Designing a minibinder for a carrier domain

The target is a carrier domain-containing protein from Candidatus Kaiserbacteria, possibly just one domain of it. The site is a largely helical surface, with its connecting loops, that mixes hydrophobic, polar and charged side chains.

Target sequence: MSKNQKHQDVRRWLIEWFGHQVAGGEVEVERHAGDNYFDRGWIDSLSVITLISALEDEFEIHFSNEEFQERSFATIDGLAEIIEKKRKKR

Starting binder, 87 residues: SEEAIRKLRELAEILEEQVEIVREEEDPDGEALAEEIEPLIEAIRRFLRSPEPDPDLLRKLSIAANLQIGNFPSRLERIREKKRRRQ

All structures and binding outcomes here are computed predictions, and none comes from an assay. Each candidate is made from, and compared with, the parent sequence, meaning the best design so far. Mutations are always in the binder.

1. Problem: Binder Asn71 hydrogen-bonds to target Asn36 and rests on Phe38. What is your verdict on asparagine 71 to glutamine: a help, a hindrance, or neither? Solution: Neither, by prediction, so the parent sequence stays. Glutamine keeps the Phe38 contact but drops the hydrogen bond, which suggests that this bond is dispensable.

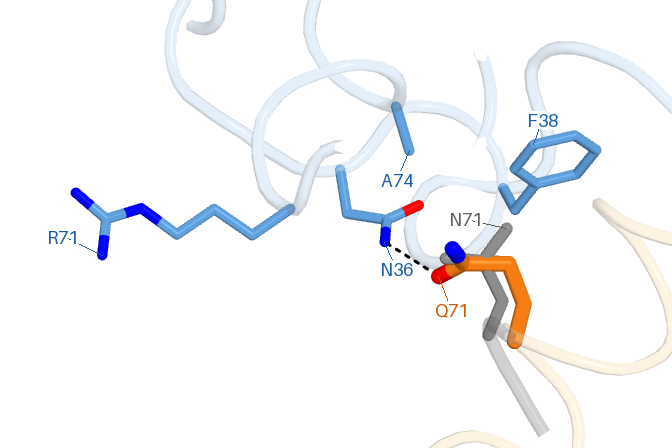
Asparagine 71 to glutamine near target Asn36, Phe38, Arg71 and Ala74, with the old side chain gray, the new one orange and target residues blue. Here and below, any dashes link polar atoms that lie close in one sampled model; the text goes by what most predictions agree on, which may be fewer bonds.

2. Problem: Binder Arg75 only grazes target Phe38 and Asp39. Would arginine 75 to lysine tighten or loosen the grip? Solution: Neither, the prediction says, and the mutation is not kept. Lysine finds no lasting partner, and binder Leu40 leaves target Ser45. The positive charge remains, and there is probably little contact at position 75 to lose.

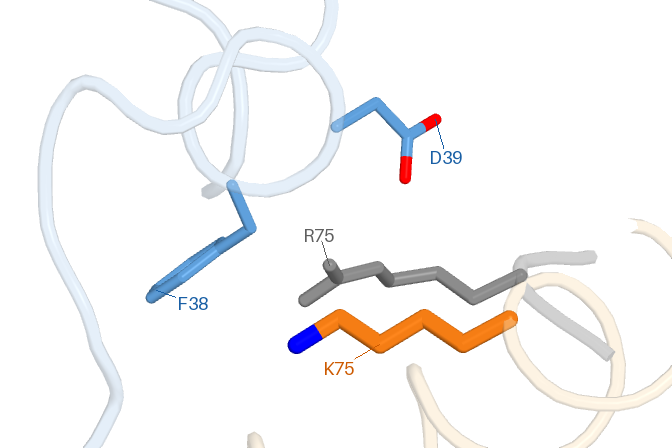
Arginine 75 to lysine, with target Phe38 and Asp39.

3. Problem: Binder Arg78 lies against target Asp39 in a salt bridge. What would you expect from arginine 78 to tyrosine? Solution: Expect roughly unchanged binding, so the parent sequence stands. Tyrosine makes no stable contact, implying that this salt bridge contributes little, as is common for exposed charge pairs.

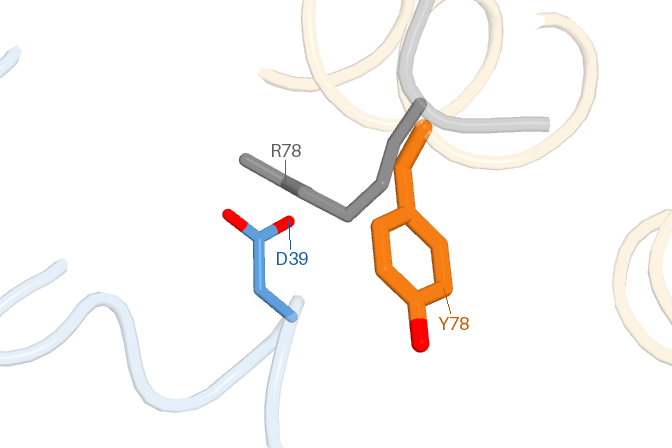
Arginine 78 to tyrosine, with target Asp39.

4. Problem: Binder Ala64 brushes target Ser45, Val48 and Ile49, while Asn71 meets target Asn36 and Phe38. Do alanine 64 to glycine and asparagine 71 to valine together help or hinder? Solution: They are a large predicted hindrance and are dropped. Valine touches target Ala74 instead, and glycine just skims Val48. Binder Lys60 loses target Ile52, and binder Leu67 loses target Phe68. Glycine and branched valine both suit helices poorly, so either could unsettle the binding helix.

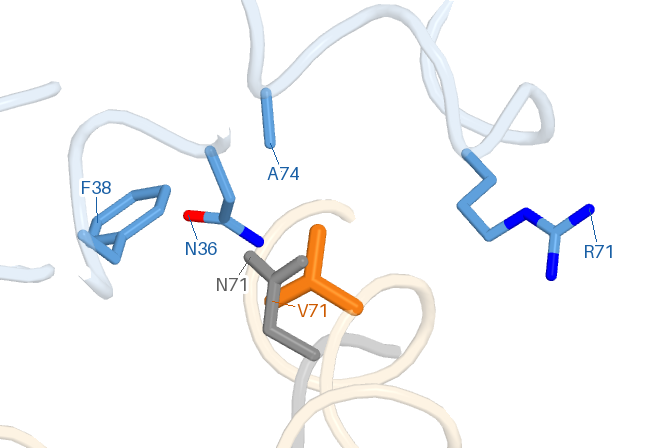
Asparagine 71 to valine, with target Asn36, Phe38, Arg71 and Ala74.

5. Problem: Binder Arg59 forms a salt bridge with target Glu56, leans on His62, and hydrogen-bonds to His62 and the Phe63 backbone. Would arginine 59 to lysine tighten or loosen the grip? Solution: Loosen it greatly, in the model, so arginine stays. Lysine retains only the salt bridge. Charge alone seems insufficient: arginine's broad, flat tip can bond in several directions and reach the target's loop.

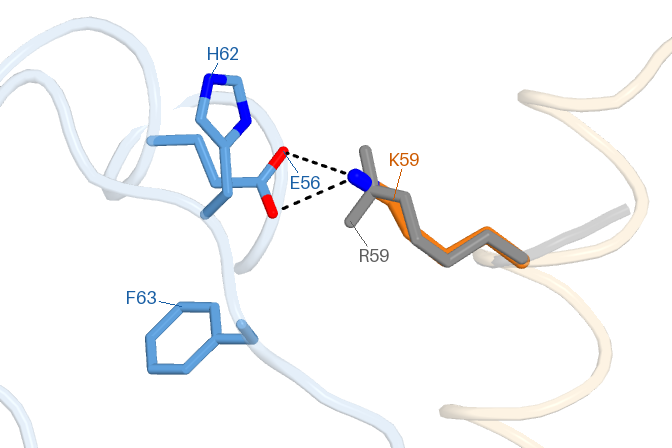
Arginine 59 to lysine, with target Glu56, His62 and Phe63.

6. Problem: Binder Leu40 sits against target Ser45. What would you expect from leucine 40 to tryptophan? Solution: Expect weaker binding, so the candidate is set aside. Tryptophan contacts target Leu46 and Ile49, but binder Glu36 ends up near the like-charged target Asp44, and binder Asn71 loses its bond to target Asn36. The bulky ring may shift the whole fit.

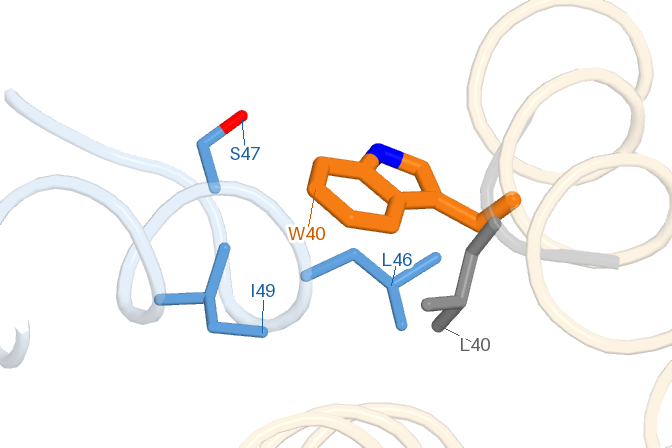
Leucine 40 to tryptophan, with the old binder laid onto the new pose and target Leu46, Ser47 and Ile49 drawn.

7. Problem: Binder Glu36 touches target Asp44, and Ala64 lies lightly against target Ser45, Val48 and Ile49. What is your verdict on glutamate 36 to aspartate with alanine 64 to glutamate? Solution: A large hindrance, by prediction, and the pair is discarded. Aspartate gains hydrogen bonds to target Ser45, while the new glutamate presses on Ser45 and Val48. Binder Leu40 and Gln68 lose Ser45, and Leu67 loses Val48. A charge crowded into a hydrophobic spot is a plausible cause, though this candidate cannot separate the mutations.

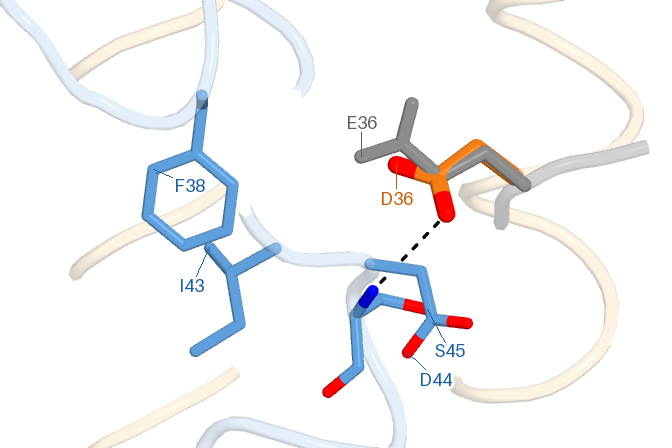
Glutamate 36 to aspartate, with target Phe38, Ile43, Asp44 and Ser45.

8. Problem: Binder Gly70 grazes target Arg71, and Ile79 has no regular partner. Would glycine 70 to alanine with isoleucine 79 to valine tighten or loosen the grip? Solution: Tighten it, the prediction says, and this becomes the parent sequence. Alanine reaches target Gln69, valine stays clear of the target, and binder Asn71 slips off target Phe38. Alanine may also steady the helix, but neither mutation is tested alone.

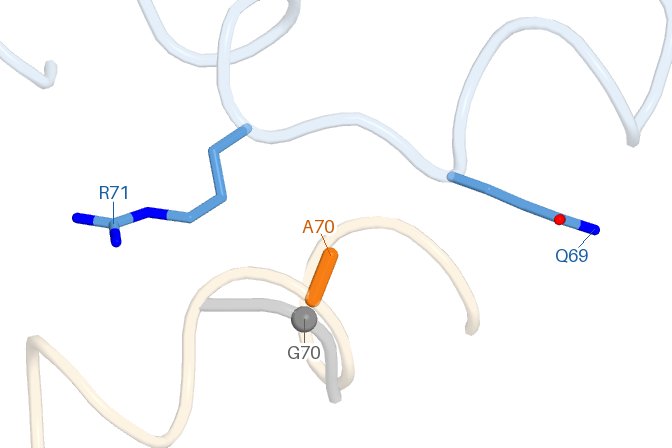
Glycine 70 to alanine, with target Gln69 and Arg71.

9. Problem: Binder Leu67 nestles among target Phe38, Val48, Phe68 and Phe73, while Ser74 skims target Asp39 and Arg71. What would you expect from leucine 67 to phenylalanine with serine 74 to histidine? Solution: Expect stronger binding, and both mutations carry forward. Phenylalanine keeps leucine's partners and adds target Tyr37 and Ala74. Histidine hydrogen-bonds to target Asp39 and lies against target Arg71, while binder Arg78 loses its packing against Asp39. A better-filled aromatic pocket, the new polar contact, or both could account for the gain.

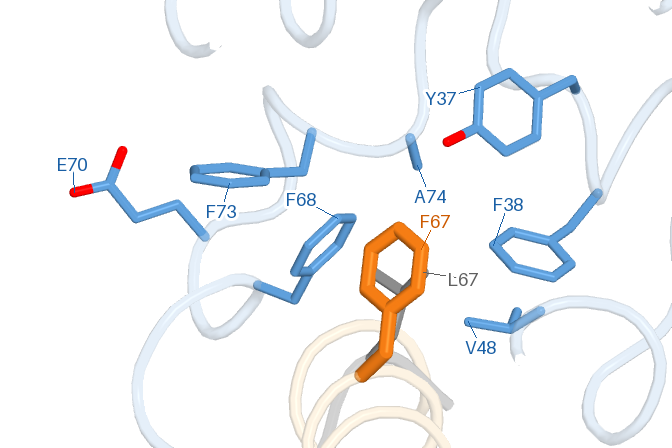
Leucine 67 to phenylalanine, with target Tyr37, Phe38, Val48, Phe68, Glu70, Phe73 and Ala74.

10. Problem: Binder Arg59 engages target Glu56, His62 and the Phe63 backbone, and Asn66 hydrogen-bonds to the backbone of target Asn65. Do arginine 59 to tryptophan and asparagine 66 to tyrosine together help or hinder? Solution: They hinder greatly, by prediction, and neither is kept. Tryptophan hydrogen-bonds to Glu56 and touches Phe63, and tyrosine rests on target Asn65 and Phe68. The salt bridge and both backbone bonds disappear. Losing arginine could suffice, given the lysine result, though tyrosine may contribute.

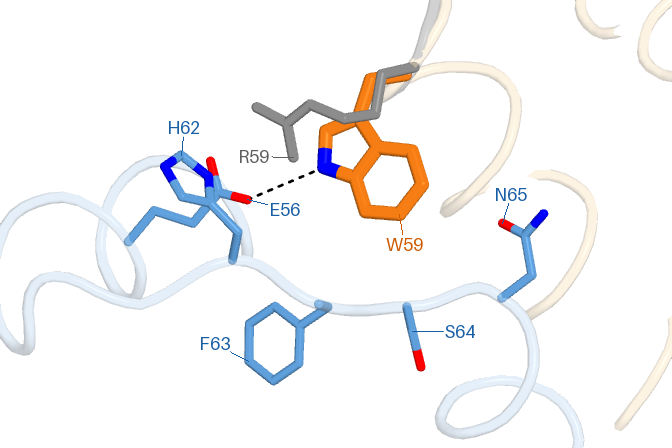
Arginine 59 to tryptophan, with target Glu56, His62, Phe63, Ser64 and Asn65.

11. Problem: Binder Glu36 contacts target Asp44, and Gln68 hydrogen-bonds to target Ser45. Would glutamate 36 to lysine with glutamine 68 to lysine tighten or loosen the grip? Solution: Loosen it sharply, in the model, so the parent sequence stays. Lys36 makes a backbone hydrogen bond to Ser45 but no salt bridge with Asp44. Lys68 touches target Phe38 and Ser45 without glutamine's hydrogen bond. Ser45 begins a target helix, where positive charge tends to be unwelcome, so either lysine could be responsible.

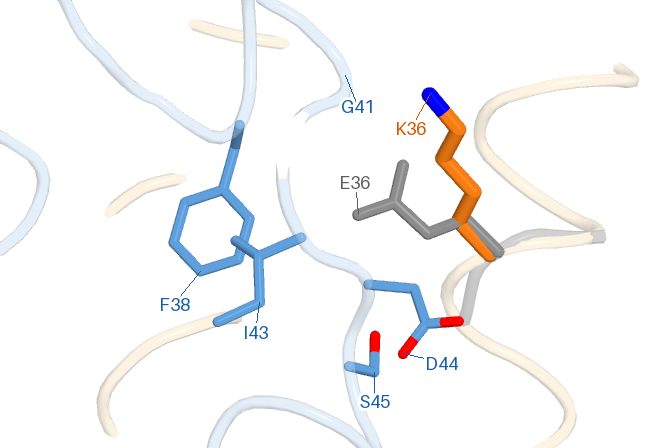
Glutamate 36 to lysine, with target Phe38, Gly41, Ile43, Asp44 and Ser45.

12. Problem: Binder Arg75 now rests on target Phe38 and forms a salt bridge with Asp39. What would you expect from arginine 75 to phenylalanine? Solution: Expect much weaker binding, so arginine remains. The ring keeps the Phe38 contact but cannot pair with Asp39. Together with the earlier tolerance of lysine, this suggests that positive charge matters here.

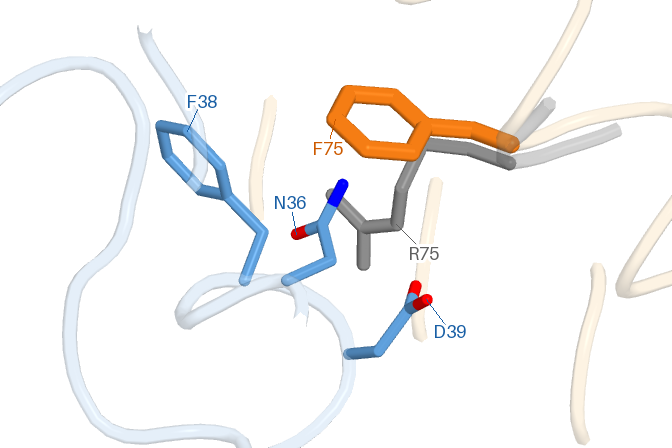
Arginine 75 to phenylalanine, with target Asn36, Phe38 and Asp39.

13. Problem: Binder Leu40 touches target Ser45 and Leu46, and Leu61 covers target Ile49. What is your verdict on leucine 40 to phenylalanine with leucine 61 to glutamine? Solution: A predicted hindrance, and the pair is dropped. Phenylalanine keeps the same partners, while glutamine hardly reaches Ile49. Lost hydrophobic cover may be the cost, but so may a ring at position 40, where tryptophan also fares poorly.

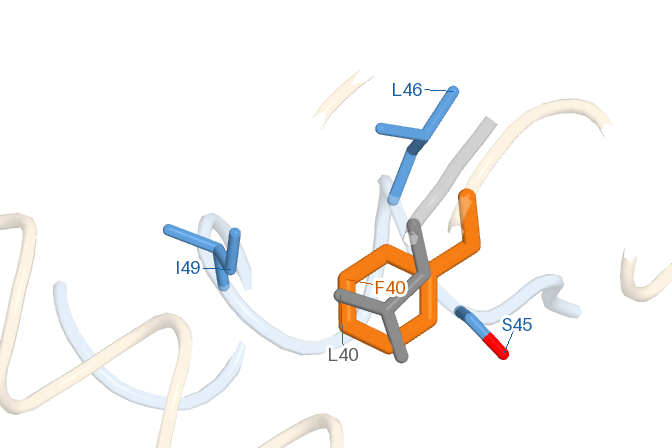
Leucine 40 to phenylalanine, with target Ser45, Leu46 and Ile49.

14. Problem: Binder Ala70 sits against target Gln69. Would alanine 70 to valine tighten or loosen the grip? Solution: Neither, the prediction says, so alanine stays. Valine adds contacts with target Glu70 and Arg71, and binder Lys60 meets target Ile52. Extra hydrophobic surface probably earns little against such polar neighbours.

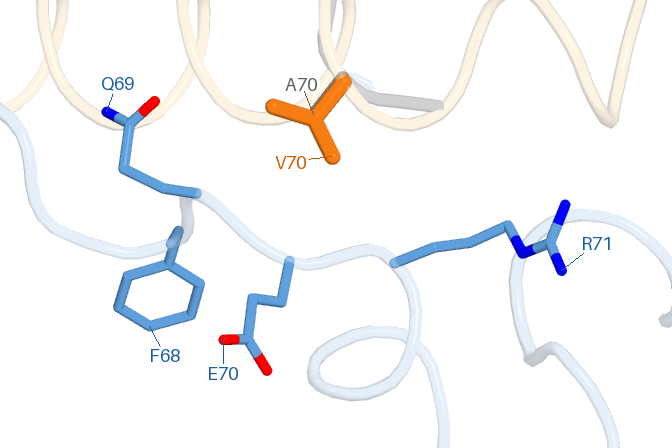
Alanine 70 to valine, with target Phe68, Gln69, Glu70 and Arg71.

15. Problem: Binder Leu61 contacts target Ile49, and Asn71 meets target Asn36 and Phe38. What would you expect from leucine 61 to methionine with asparagine 71 to arginine? Solution: Expect much weaker binding, so neither is adopted. Methionine holds Ile49, and arginine keeps only Phe38. Binder Lys60 shifts from target Ile49 toward Ile52 and Glu56, Phe67 loses target Val48, and Ala70 loses target Gln69. Since glutamine gives up the Asn36 bond harmlessly, this wider disturbance is the likelier cause, and either mutation could produce it.

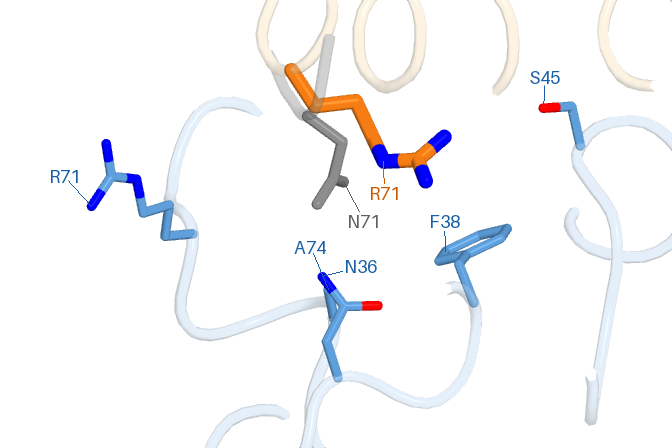
Asparagine 71 to arginine, with target Asn36, Phe38, Ser45, Arg71 and Ala74.

16. Problem: Binder Lys7 has no lasting target contact, while Arg75 engages target Phe38 and Asp39. Do lysine 7 to glutamine and arginine 75 to glutamate together help or hinder? Solution: They hinder, by prediction, and the parent sequence stands. Gln7 remains uninvolved. Glu75 loses the salt bridge and only brushes Phe38, although binder Arg78 returns to Asp39. Reversing the charge near Asp39 is the likely, but not isolated, cause.

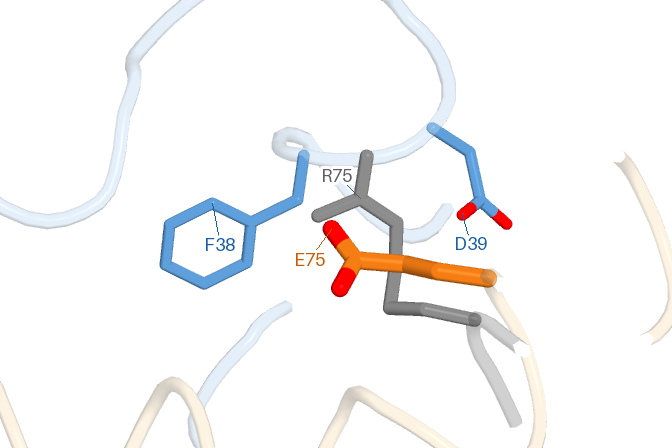
Arginine 75 to glutamate, with target Phe38 and Asp39.

17. Problem: Binder Glu36 lies against target Asp44. Would glutamate 36 to aspartate alone tighten or loosen the grip? Solution: Tighten it, in the model, and the mutation is kept. Aspartate stays beside Asp44 and hydrogen-bonds to the backbone and side chain of target Ser45. Binder Arg75 also bonds to Ser45, and Arg78 meets target Asp39. The shorter acid seems well placed to cap the start of the target helix. This points to Glu64 as the trouble in candidate 7, although the parent sequence differs.

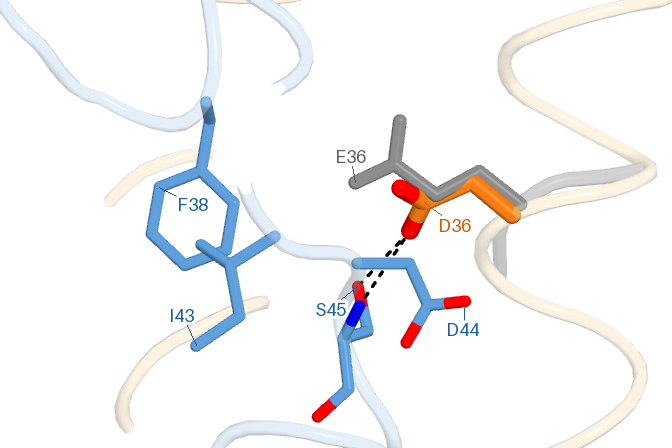
Glutamate 36 to aspartate, with target Phe38, Ile43, Asp44 and Ser45.

Candidate 17 is the best design overall, with a confidently modelled interface and far better predicted binding than the start. Its new residues are Asp36, Phe67, Ala70, His74 and Val79.

Final sequence: SEEAIRKLRELAEILEEQVEIVREEEDPDGEALAEDIEPLIEAIRRFLRSPEPDPDLLRKLSIAANFQIANFPHRLERVREKKRRRQ

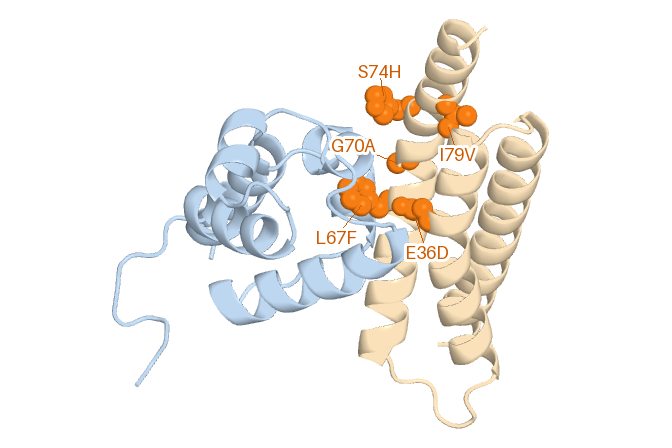
The whole final complex, with the target pale blue, the binder pale orange and side chains that differ from the start as orange spheres.

What does this target want from a binder? The predictions favor a hydrophobic centre on the binder's third helix. Phe67 sits among target Phe38, Val48, Phe68, Phe73 and Ala74, supported by binder Ile63 against target Ile52, Leu61 against Ile49, and a small Ala64 against Val48. On the second helix, leucine at position 40 suits target Ser45 and Leu46.

Around that centre, the predictions favor well-placed polar groups. Binder Arg59 spans target Glu56, His62 and the Phe63 backbone, with Lys60 reaching Ser53 and Glu56. Binder Asp36 and Gln68 hydrogen-bond to target Ser45. Binder His74 and a positive residue at position 75 suit the area around target Phe38 and Asp39. The evidence for Phe67 and His74 is shared, as they arrive together. There is latitude for alanine or valine at binder position 70, asparagine or glutamine at 71, and arginine or tyrosine at 78.

The predictions argue against replacing Arg59, even with lysine, against removing the positive charge at 75, and against large rings at 40. Less certainly, because these mutations come in pairs, they also disfavor glycine or glutamate at 64, glutamine at 61, valine or arginine at 71, and lysines at 36 and 68.